Interviewer: The target is a bacterial Radical SAM core domain-containing protein: MNTKPIKGTREWAVAEINCSLGCPNDCRYCYARAAALRSGKIAGPGEWKECVVLAQDPALAARRYGGQIMFPSVHDIVEENIDASVKLLKSLLGAGNRVLIVSKPRLACIKSLCAELVEFRDNIQFRFTITARDDAILRFWEPGAPSYRERVASLEYAFAHGFTTSVSVEPMLDFPDVVAMVYQLLPYVSATVWLGKMNKIDERIRTDSARTEEEIARIKKGQADKNICALYHQLKELAQIRWKESIKSVVGLPLVQEPGLDI

The starting binder is a nanobody: QVQLQESGGGLVQPGGSLRLSCAASGSISSLDGLGWYRQAPGKQRELVAAITSSGSTRYADSVKGRFTISRDNAKNTVYLQMNSLKPEDTAVYYCTAISAEEEKMYWGQGTQVTVSS

A model of the two together, with the target as the first chain:
């Protein structure tokens, strides 16, 4: 029997669906950019910022899956792909799927999704990636992504319009501020807040300046095992909190053995 | 520090109504979120209704259209009006409050609601 623990996107979903290559947010820690370079889907890192909408196989777009599916997993929802995103989501939801919609949220895009997908609201969960409150930290690590204020506005909008809302704090870009941020976001969360470490730092992050070296050191210090244990004890009594595998393994929580359980 | 005290629970027949009240020991206008959770025997605690400081409301699908959350800042009280009650609504109901400034989520002691035919 294969007993490998489930990690990454499979903690949340049985399948991952995408509609574009590249992401204008251009996050320094992006695993999808690193994977696209290794596989040859892009020739160099400069191509990643260009969002290219991909043709969709109609049969795959209409498929019914055996559990929660994630859209997207290797890009965000941005102005360049919002029309394609809506079209694909309508097809997947119309087939009866439950969809986890994951993005660093842009308010205009979230408003469009809420308006266009209202009839499917009961089968949608939003999970917005909100990694820090300090916009200087966000601009360094996620240079094309929305400000903290815009991400909170997007979360409040989806919440107020009756959608299931959740948050992903992965990676934790400002470790000393994580608890304060969690409590600020909780009023707009109807489901869960996920916390996770920055993974594979030495593999994914190009050390291109003294500032990058300082930031890597700050991240590594913040997410050291001692600090992760302290974070866990501070938040473990909140029913809304979920821990990514990177934290479960440090604090000794059971790891899930099946994909898509969202626990 | 905020203390929350629920009242208004009890035994009611299916189709009946109850109004839960939650008195806060301090001003609720300064709290970032207010809500009601419930826990039925053998089940996990679930969000029933929430209201934000801006007045936005959210309801669990199972209670939408039957339950209404409201707040009275002058009385520092949060309400849950429960109409068309079903046996499935039987649970202990907990009032909650979130203070971002204090980094704390407050819980009341709970009040029992039993819907029995």
């Amino acid at each position: 029997m294969n007993t490998k623990p489930i990690k990454g996107t499979r903690e949340w979903a049985v399948a991952e669906i995408n509609c574009s290559l590249g992401c204008p947010n251009d996050c320094r820690y992006c695993y999808a950019r690193a994977a696209a370079l290794r596989s040859g889907k892009i020739a160099g890192p400069g191509e990643w910022k260009e969002c290219v909408v991909l043709a969709q196989d109609p049969a795959l777009a209409a498929r019914r899956y055996g559990g929660q599916i994630m859209f997207p997993s290797v890009h965000d929802i941005v102005e360049e792909n919002i029309d394609a995103s809506v079209k694909l989501l309508k097809s997947l939801l119309g087939a009866g799927n439950r969809v986890l919609i994951v993005s660093k949220p842009r308010l205009a895009c979230i408003k469009s999704l809420c308006a266009e997908l209202v009839e499917f609201r009961d089968n949608i969960q939003f999970r917005f990636t909100i990694t820090a409150r300090d916009d200087a930290i966000l601009r360094f690590w996620e240079p094309g992504a929305p400000s903290y204020r815009e991400r909170v506005a997007s979360l409040e909008y989806a919440f107020a319009h009756g959608f299931t809302t959740s948050v992903s704090v992965e990676p934790m870009l400002d470790f000393p501020d994580v608890v304060a941020m969690v409590y600020q976001l909780l009023p707009y969360v109807s489901a869960t807040v996920w916390l996770g470490k920055m993974n594979k730092i030495d593999e994914r992050i190009r050390t291109d300046s003294a500032r990058t070296e300082e930031e890597i050191a700050r991240i590594k210090k913040g997410q050291a095992d001692k600090n992760i244990c302290a974070l866990y004890h501070q938040l473990k009594e909140l029913a809304q909190i979920r821990w990514k595998e990177s934290i479960k393994s440090v604090v000794g929580l059971p790891l899930v053995q099946e994909p898509g359980l969202d626990i | 520090q905020v203390q929350l005290q629920e009242s208004g629970g009890g035994l009611v027949q299916p189709g009946g109504s109850l109004r839960l009240s939650c008195a806060a020991s301090g001003s609720i206008s300064s709290l970032d979120g207010l809500g009601w959770y419930r826990q039925a025997p053998g089940k996990q605690r679930e969000l029933v209704a929430a209201i934000t400081s801006s007045g936005s409301t959210r309801y669990a699908d199972s209670v939408k259209g039957r339950f209404t959350i409201s707040r009275d800042n002058a009385k520092n009280t949060v309400y849950l009006q429960m109409n068309s009650l079903k046996p499935e609504d039987t649970a202990v109901y907990y009032c909650t409050a979130i203070s971002a400034e204090e980094e704390k989520m407050y819980w009341g002691q709970g009040t029992q609601v039993t819907v029995s035919s």

Where do they meet?

Designer: On target helices and loops around Phe159, Tyr183 and Pro187, extending to Leu238 and Gln240. Numbering is sequential along each chain, without an antibody scheme; every residue we name above 117 is the target's, and the rest are the binder's. All structures and binding effects here come from computation, not measurement.

Interviewer: Ser54 in CDR2 hydrogen-bonds to Glu156, and Ile98 in CDR3 rests against Leu186 and Pro187. What are Ser54Lys and Ile98Leu likely to do to binding?

Designer: Likely diminish it, so the start remains our baseline. Lysine forms a salt bridge with Glu156 and leucine keeps both neighbours, though Arg58 loses Gly162. Those contacts don't clearly explain the decline.

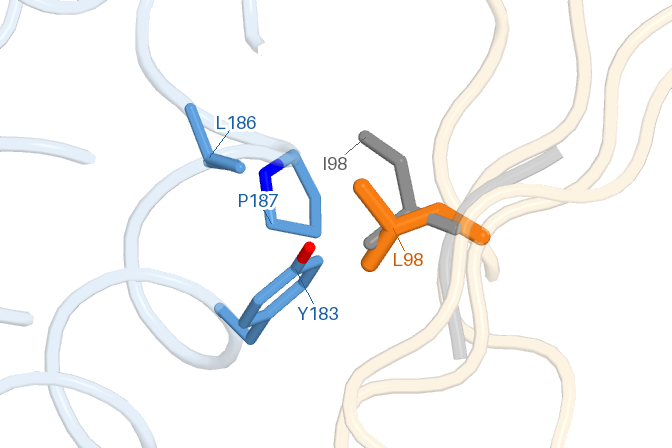
Ile98Leu beside target Tyr183, Leu186 and Pro187, with the old side chain gray, the new orange and the target blue. These views use one predicted model apiece and draw its polar contacts as dashes; some don't hold up in repeat predictions, and the text doesn't count them.

Interviewer: Thr52 in CDR2 touches Phe159 and Tyr188; Glu103 in CDR3 touches Ala180 and Tyr183. Rate Thr52Ser with Glu103Phe: helps, hurts, or neutral?

Designer: Hurts badly, by prediction, and no reliable binding pose emerges. Losing threonine's methyl or adding a bulky ring could spoil the fit.

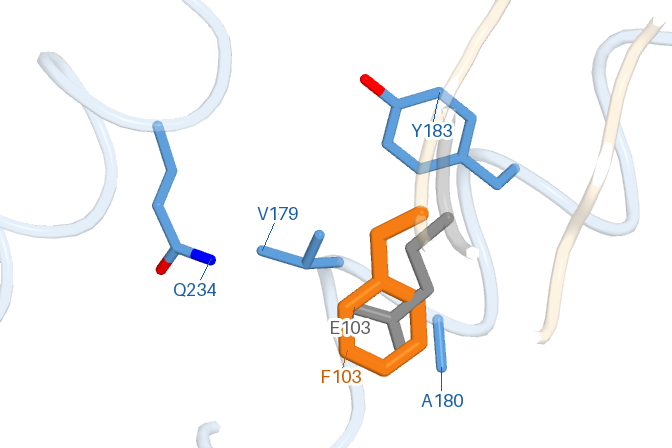
Glu103Phe near target Ala180 and Tyr183.

Interviewer: In CDR1, Asp32 and Gly33 only graze Pro187. Does the Asp32Phe, Gly33Ile variant hold on more tightly?

Designer: Seemingly not; its predicted grip loosens sharply. Its placement is uncertain, so crowding by two large hydrophobic groups is only a guess.

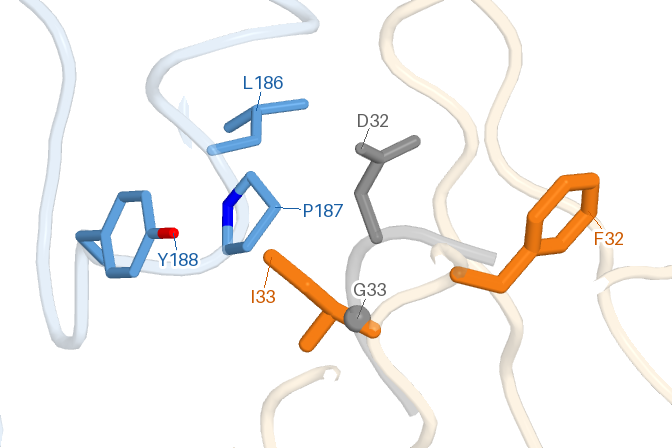
Asp32Phe and Gly33Ile, laid onto the earlier pose, near target Leu186, Pro187 and Tyr188.

Interviewer: Take Gly33 by Pro187 again, and Glu103 against Ala180 and Tyr183. Do Gly33Arg and Glu103Leu reduce affinity?

Designer: No, they raise predicted affinity, and both enter the baseline. Arg33 lies against Pro187 and hydrogen-bonds to the backbone of Leu186, Pro187 and Val189; its guanidinium group suits exposed carbonyls. Leu103 keeps the same largely nonpolar neighbours, probably matching them better than glutamate. Either mutation could be responsible. Meanwhile Asp32 settles against Pro187, and Ala100 eases off Gln184.

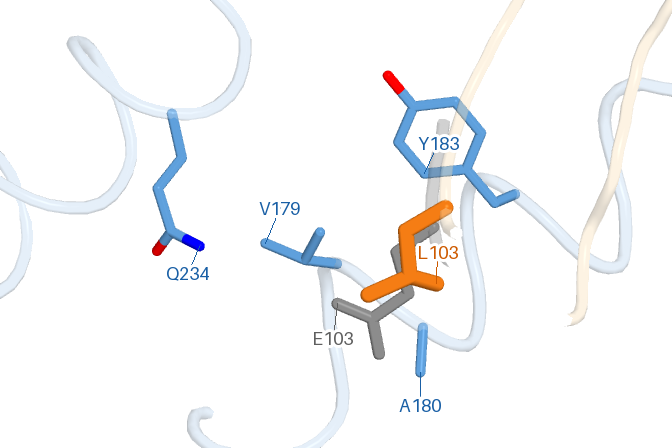
Glu103Leu near target Ala180 and Tyr183.

Interviewer: Arg58 in CDR2 touches Phe159 and hydrogen-bonds to Ser190; Met105 in CDR3 touches Leu238. How does the Arg58Asn, Met105Gly variant compare with the baseline?

Designer: It is predicted to bind more tightly, and both mutations carry forward. Asn58 still touches Phe159 and bonds to the backbone of Phe159 and Phe163. That may outweigh Gly105's scant contact and Ser54's lost hydrogen bond to Glu156.

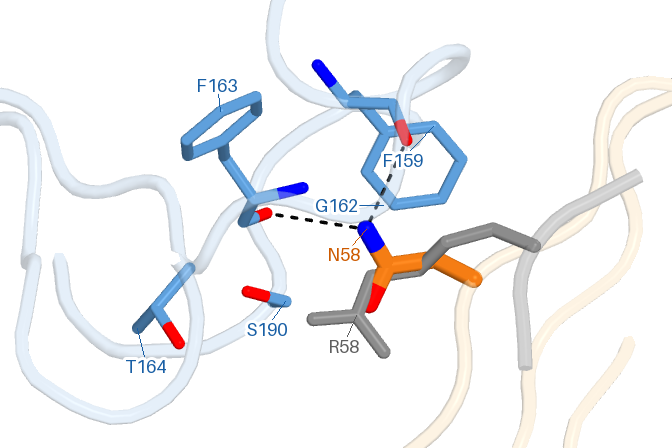
Arg58Asn near target Phe159, Phe163 and Ser190.

Interviewer: With Asp32 against Pro187 and Asn58 making those backbone bonds, what are Asp32Leu and Asn58Met likely to do?

Designer: Likely diminish binding greatly. No dependable pose appears. Methionine cannot reproduce the amide's hydrogen bonds, though Leu32 may also contribute.

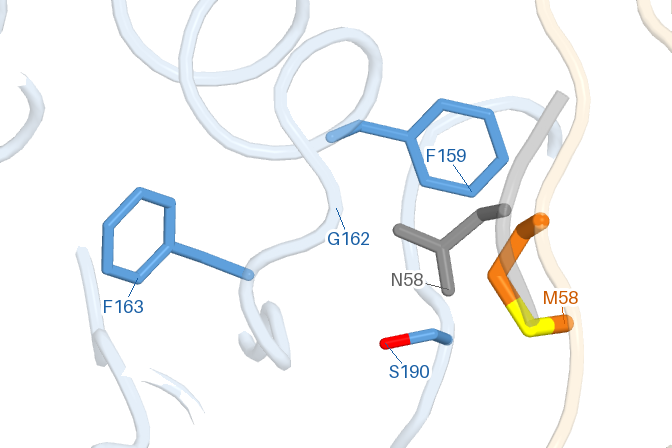
Asn58Met near target Phe159, Gly162 and Phe163.

Interviewer: Ser56 in CDR2 meets Ala160, while Gly105 just brushes Tyr183 and Leu238. How do you rate Ser56Ala with Gly105Glu?

Designer: The pair helps, by prediction, and joins the baseline. Ala56 stays against Ala160, a small nonpolar match. Glu105 restores packing with Leu238 and hydrogen-bonds to Gln240, plausibly because it combines reach with a polar tip. Their contributions aren't separated.

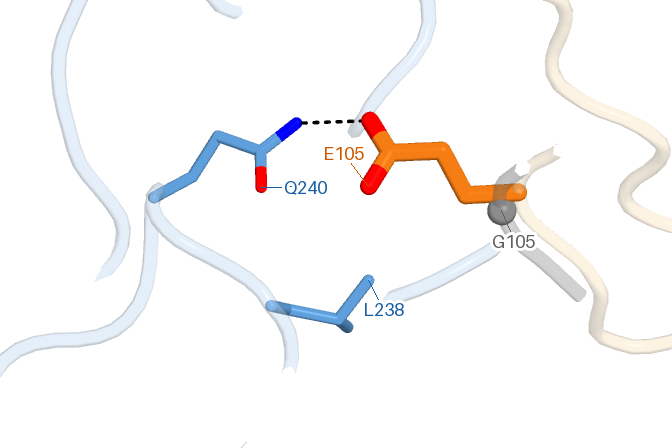
Gly105Glu near target Leu238 and Gln240.

Interviewer: Thr52 sits against Phe159 and Tyr188, Ile98 against Leu186 and Pro187. Do Thr52Ile and Ile98Tyr reduce affinity?

Designer: Yes, computed affinity falls steeply, leaving no trustworthy pose. Either larger side chain might crowd the interface.

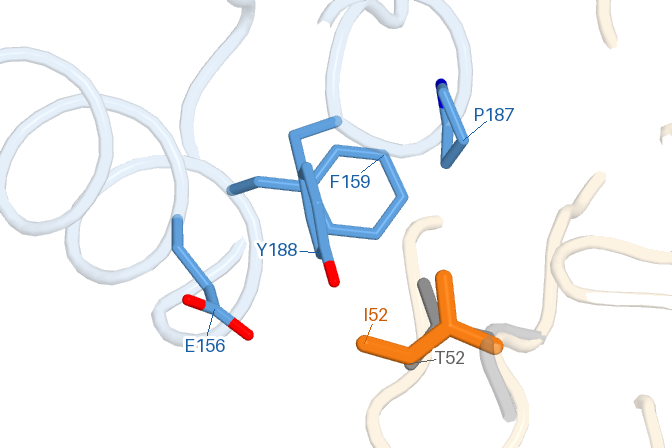
Thr52Ile, laid onto the earlier pose, near target Phe159 and Tyr188.

Interviewer: This round pairs Thr52Ile, at those same aromatics, with Asn58His, replacing the amide bonded to Phe159 and Phe163. How does it compare?

Designer: It is expected to bind about like the baseline, which stays. Ile52 adds contact with Glu156. His58 keeps the Phe159 backbone bond, loses the Phe163 one, and touches Gly162 and Ser190. Framework Lys64 loses a salt bridge to Asp122, so gains and losses may cancel. Ile52 being tolerated here casts suspicion on Tyr98 in the previous round.

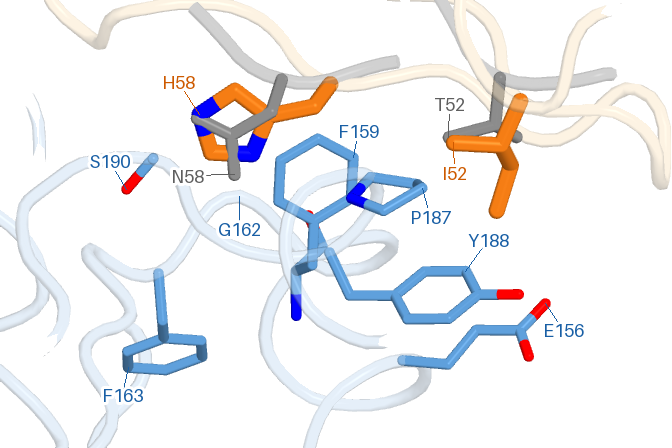
Thr52Ile and Asn58His near target Glu156, Phe159, Tyr188 and Ser190.

Interviewer: Asp32 contacts Pro187; Glu105 engages Leu238 and Gln240. What should Asp32Ser and Glu105Tyr do to binding?

Designer: Likely diminish it. Serine still meets Pro187, and tyrosine keeps both the Leu238 contact and the Gln240 hydrogen bond, so the contacts leave this unexplained.

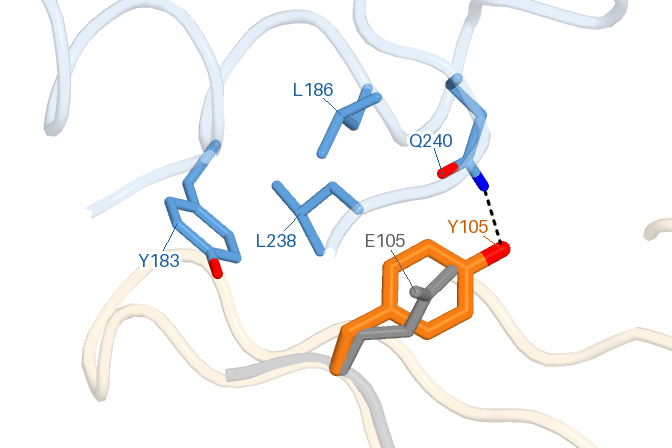
Glu105Tyr near target Leu238 and Gln240.

Interviewer: Arg33 bonds to the backbone around Pro187, while Ser54 now hardly reaches Glu156. Do Arg33Val and Ser54Arg help, hurt, or neither?

Designer: They hurt predicted binding severely. Val33 touches Pro187 without those hydrogen bonds, probably the main cost. Arg54 only skims Glu156 and Tyr188.

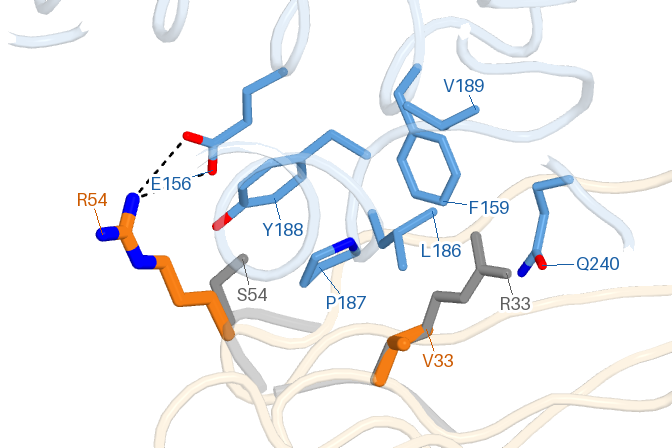
Arg33Val and Ser54Arg near target Glu156, Pro187 and Tyr188.

Interviewer: Ala100 in CDR3 lightly touches Tyr183 and Gln184; Leu103 rests on Ala180 and Tyr183. Does the Ala100Val, Leu103Ile variant hold tighter?

Designer: Seemingly not; its modelled grip stays similar, and neither mutation is kept. Val100 presses against Tyr183, Gln184 and Pro187, while Ile103 retains leucine's partners. Extra contact need not mean extra affinity.

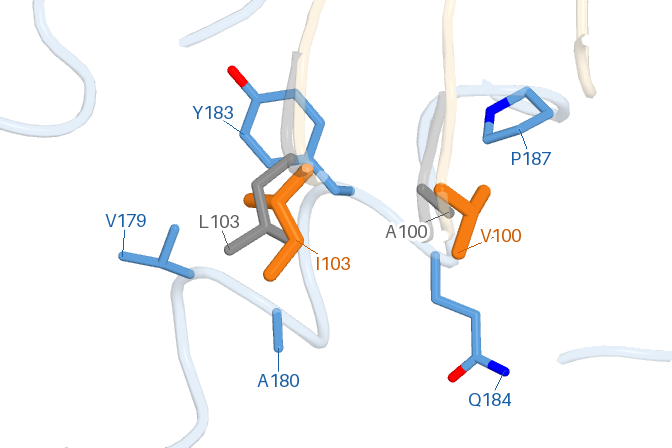
Ala100Val and Leu103Ile near target Ala180, Tyr183 and Gln184.

Interviewer: Arg33Gly and Leu103Pro replace the backbone-bonding arginine and that leucine on Ala180 and Tyr183. Do they reduce affinity?

Designer: Yes, predicted affinity drops greatly. Gly33 scarcely reaches Pro187 and Pro103 loses Ala180, although Ala50 gains contact with Phe159. Arginine's missing bonds probably matter, and proline may also distort CDR3.

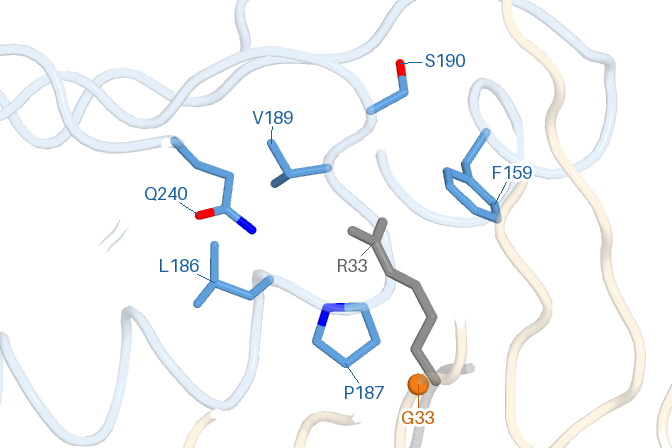
Arg33Gly near target Leu186, Pro187 and Val189.

Interviewer: Back to Asp32 on Pro187, and Glu105 on Leu238 and Gln240. Describe the Asp32Gln, Glu105Pro variant against the baseline.

Designer: It is computed to bind far more weakly, with no convincing pose. Proline lacks glutamate's polar tip and constrains the backbone, but Gln32 could share the blame.

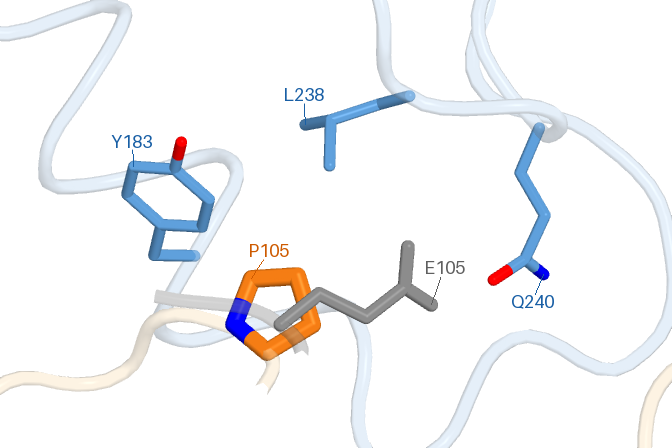
Glu105Pro near target Tyr183, Leu238 and Gln240.

Interviewer: Asp32 and Arg33 both touch Pro187, with arginine also bonding to the backbone there. What's the likely effect of Asp32Glu and Arg33Tyr?

Designer: Much weaker predicted binding. Both still touch Pro187, but the backbone bonds disappear, as do Ile98's contact with Pro187 and Lys64's salt bridge to Asp122. A ring seems a poor substitute for arginine's several hydrogen-bond donors.

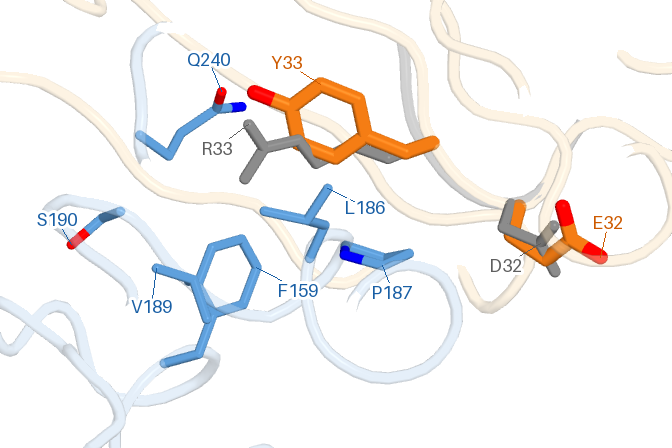
Asp32Glu and Arg33Tyr near target Leu186, Pro187 and Val189.

Interviewer: Ser99 in CDR3 grazes Tyr183; Glu105 touches Leu238 and bonds to Gln240. Rate Ser99Thr with Glu105Asp.

Designer: The pair hurts greatly, by prediction. Thr99 makes no consistent contact, and Asp105 keeps Leu238 but loses the Gln240 bond, perhaps being too short. Ala56 gains contact with Phe159. One lost bond may not explain so large a drop; threonine's branching could also disturb the loop.

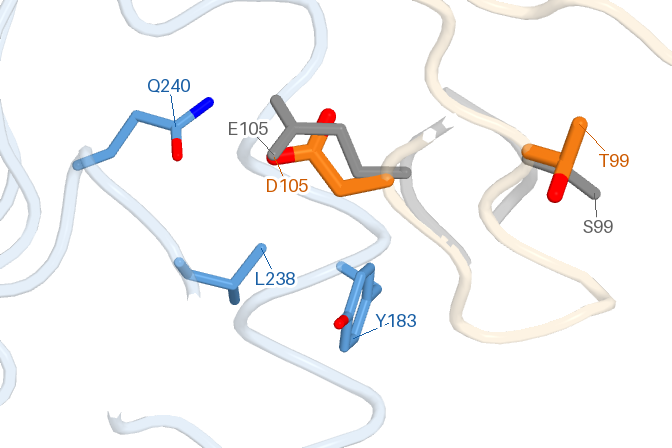
Ser99Thr and Glu105Asp near target Tyr183, Leu238 and Gln240.

Interviewer: Which design comes out best overall?

Designer: The one from round seven, carrying Gly33Arg, Ser56Ala, Arg58Asn, Glu103Leu and, by way of glycine, Met105Glu. It is predicted to bind far better than the start, with a confidently modelled interface.

Its sequence is: QVQLQESGGGLVQPGGSLRLSCAASGSISSLDRLGWYRQAPGKQRELVAAITSSGATNYADSVKGRFTISRDNAKNTVYLQMNSLKPEDTAVYYCTAISAEELKEYWGQGTQVTVSS

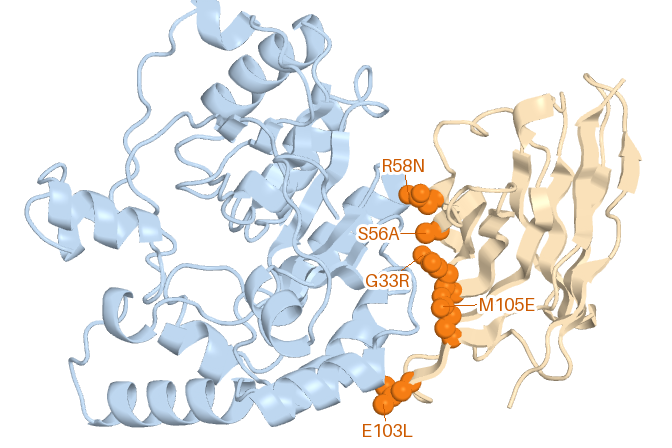
The final complex, target pale blue and binder pale orange, with side chains that differ from the start as orange spheres.

Interviewer: So what does this target want from a binder?

Designer: The predictions favor side chains that hydrogen-bond to its exposed backbone: Arg33 at Leu186, Pro187 and Val189, and Asn58 at Phe159 and Phe163, with histidine tolerated alongside Ile52. Around these they favor modestly sized packing groups: Thr52 against Phe159 and Tyr188, Ala56 against Ala160, Ile98 against Leu186 and Pro187, and leucine or isoleucine at 103 against Ala180 and Tyr183. At 105 they favor glutamate, which reaches both Leu238 and Gln240.

They disfavor replacing Arg33, changing Asp32 or Ile98, and putting proline at 103 or 105. Because the mutations all come in pairs, each single-position preference remains an inference.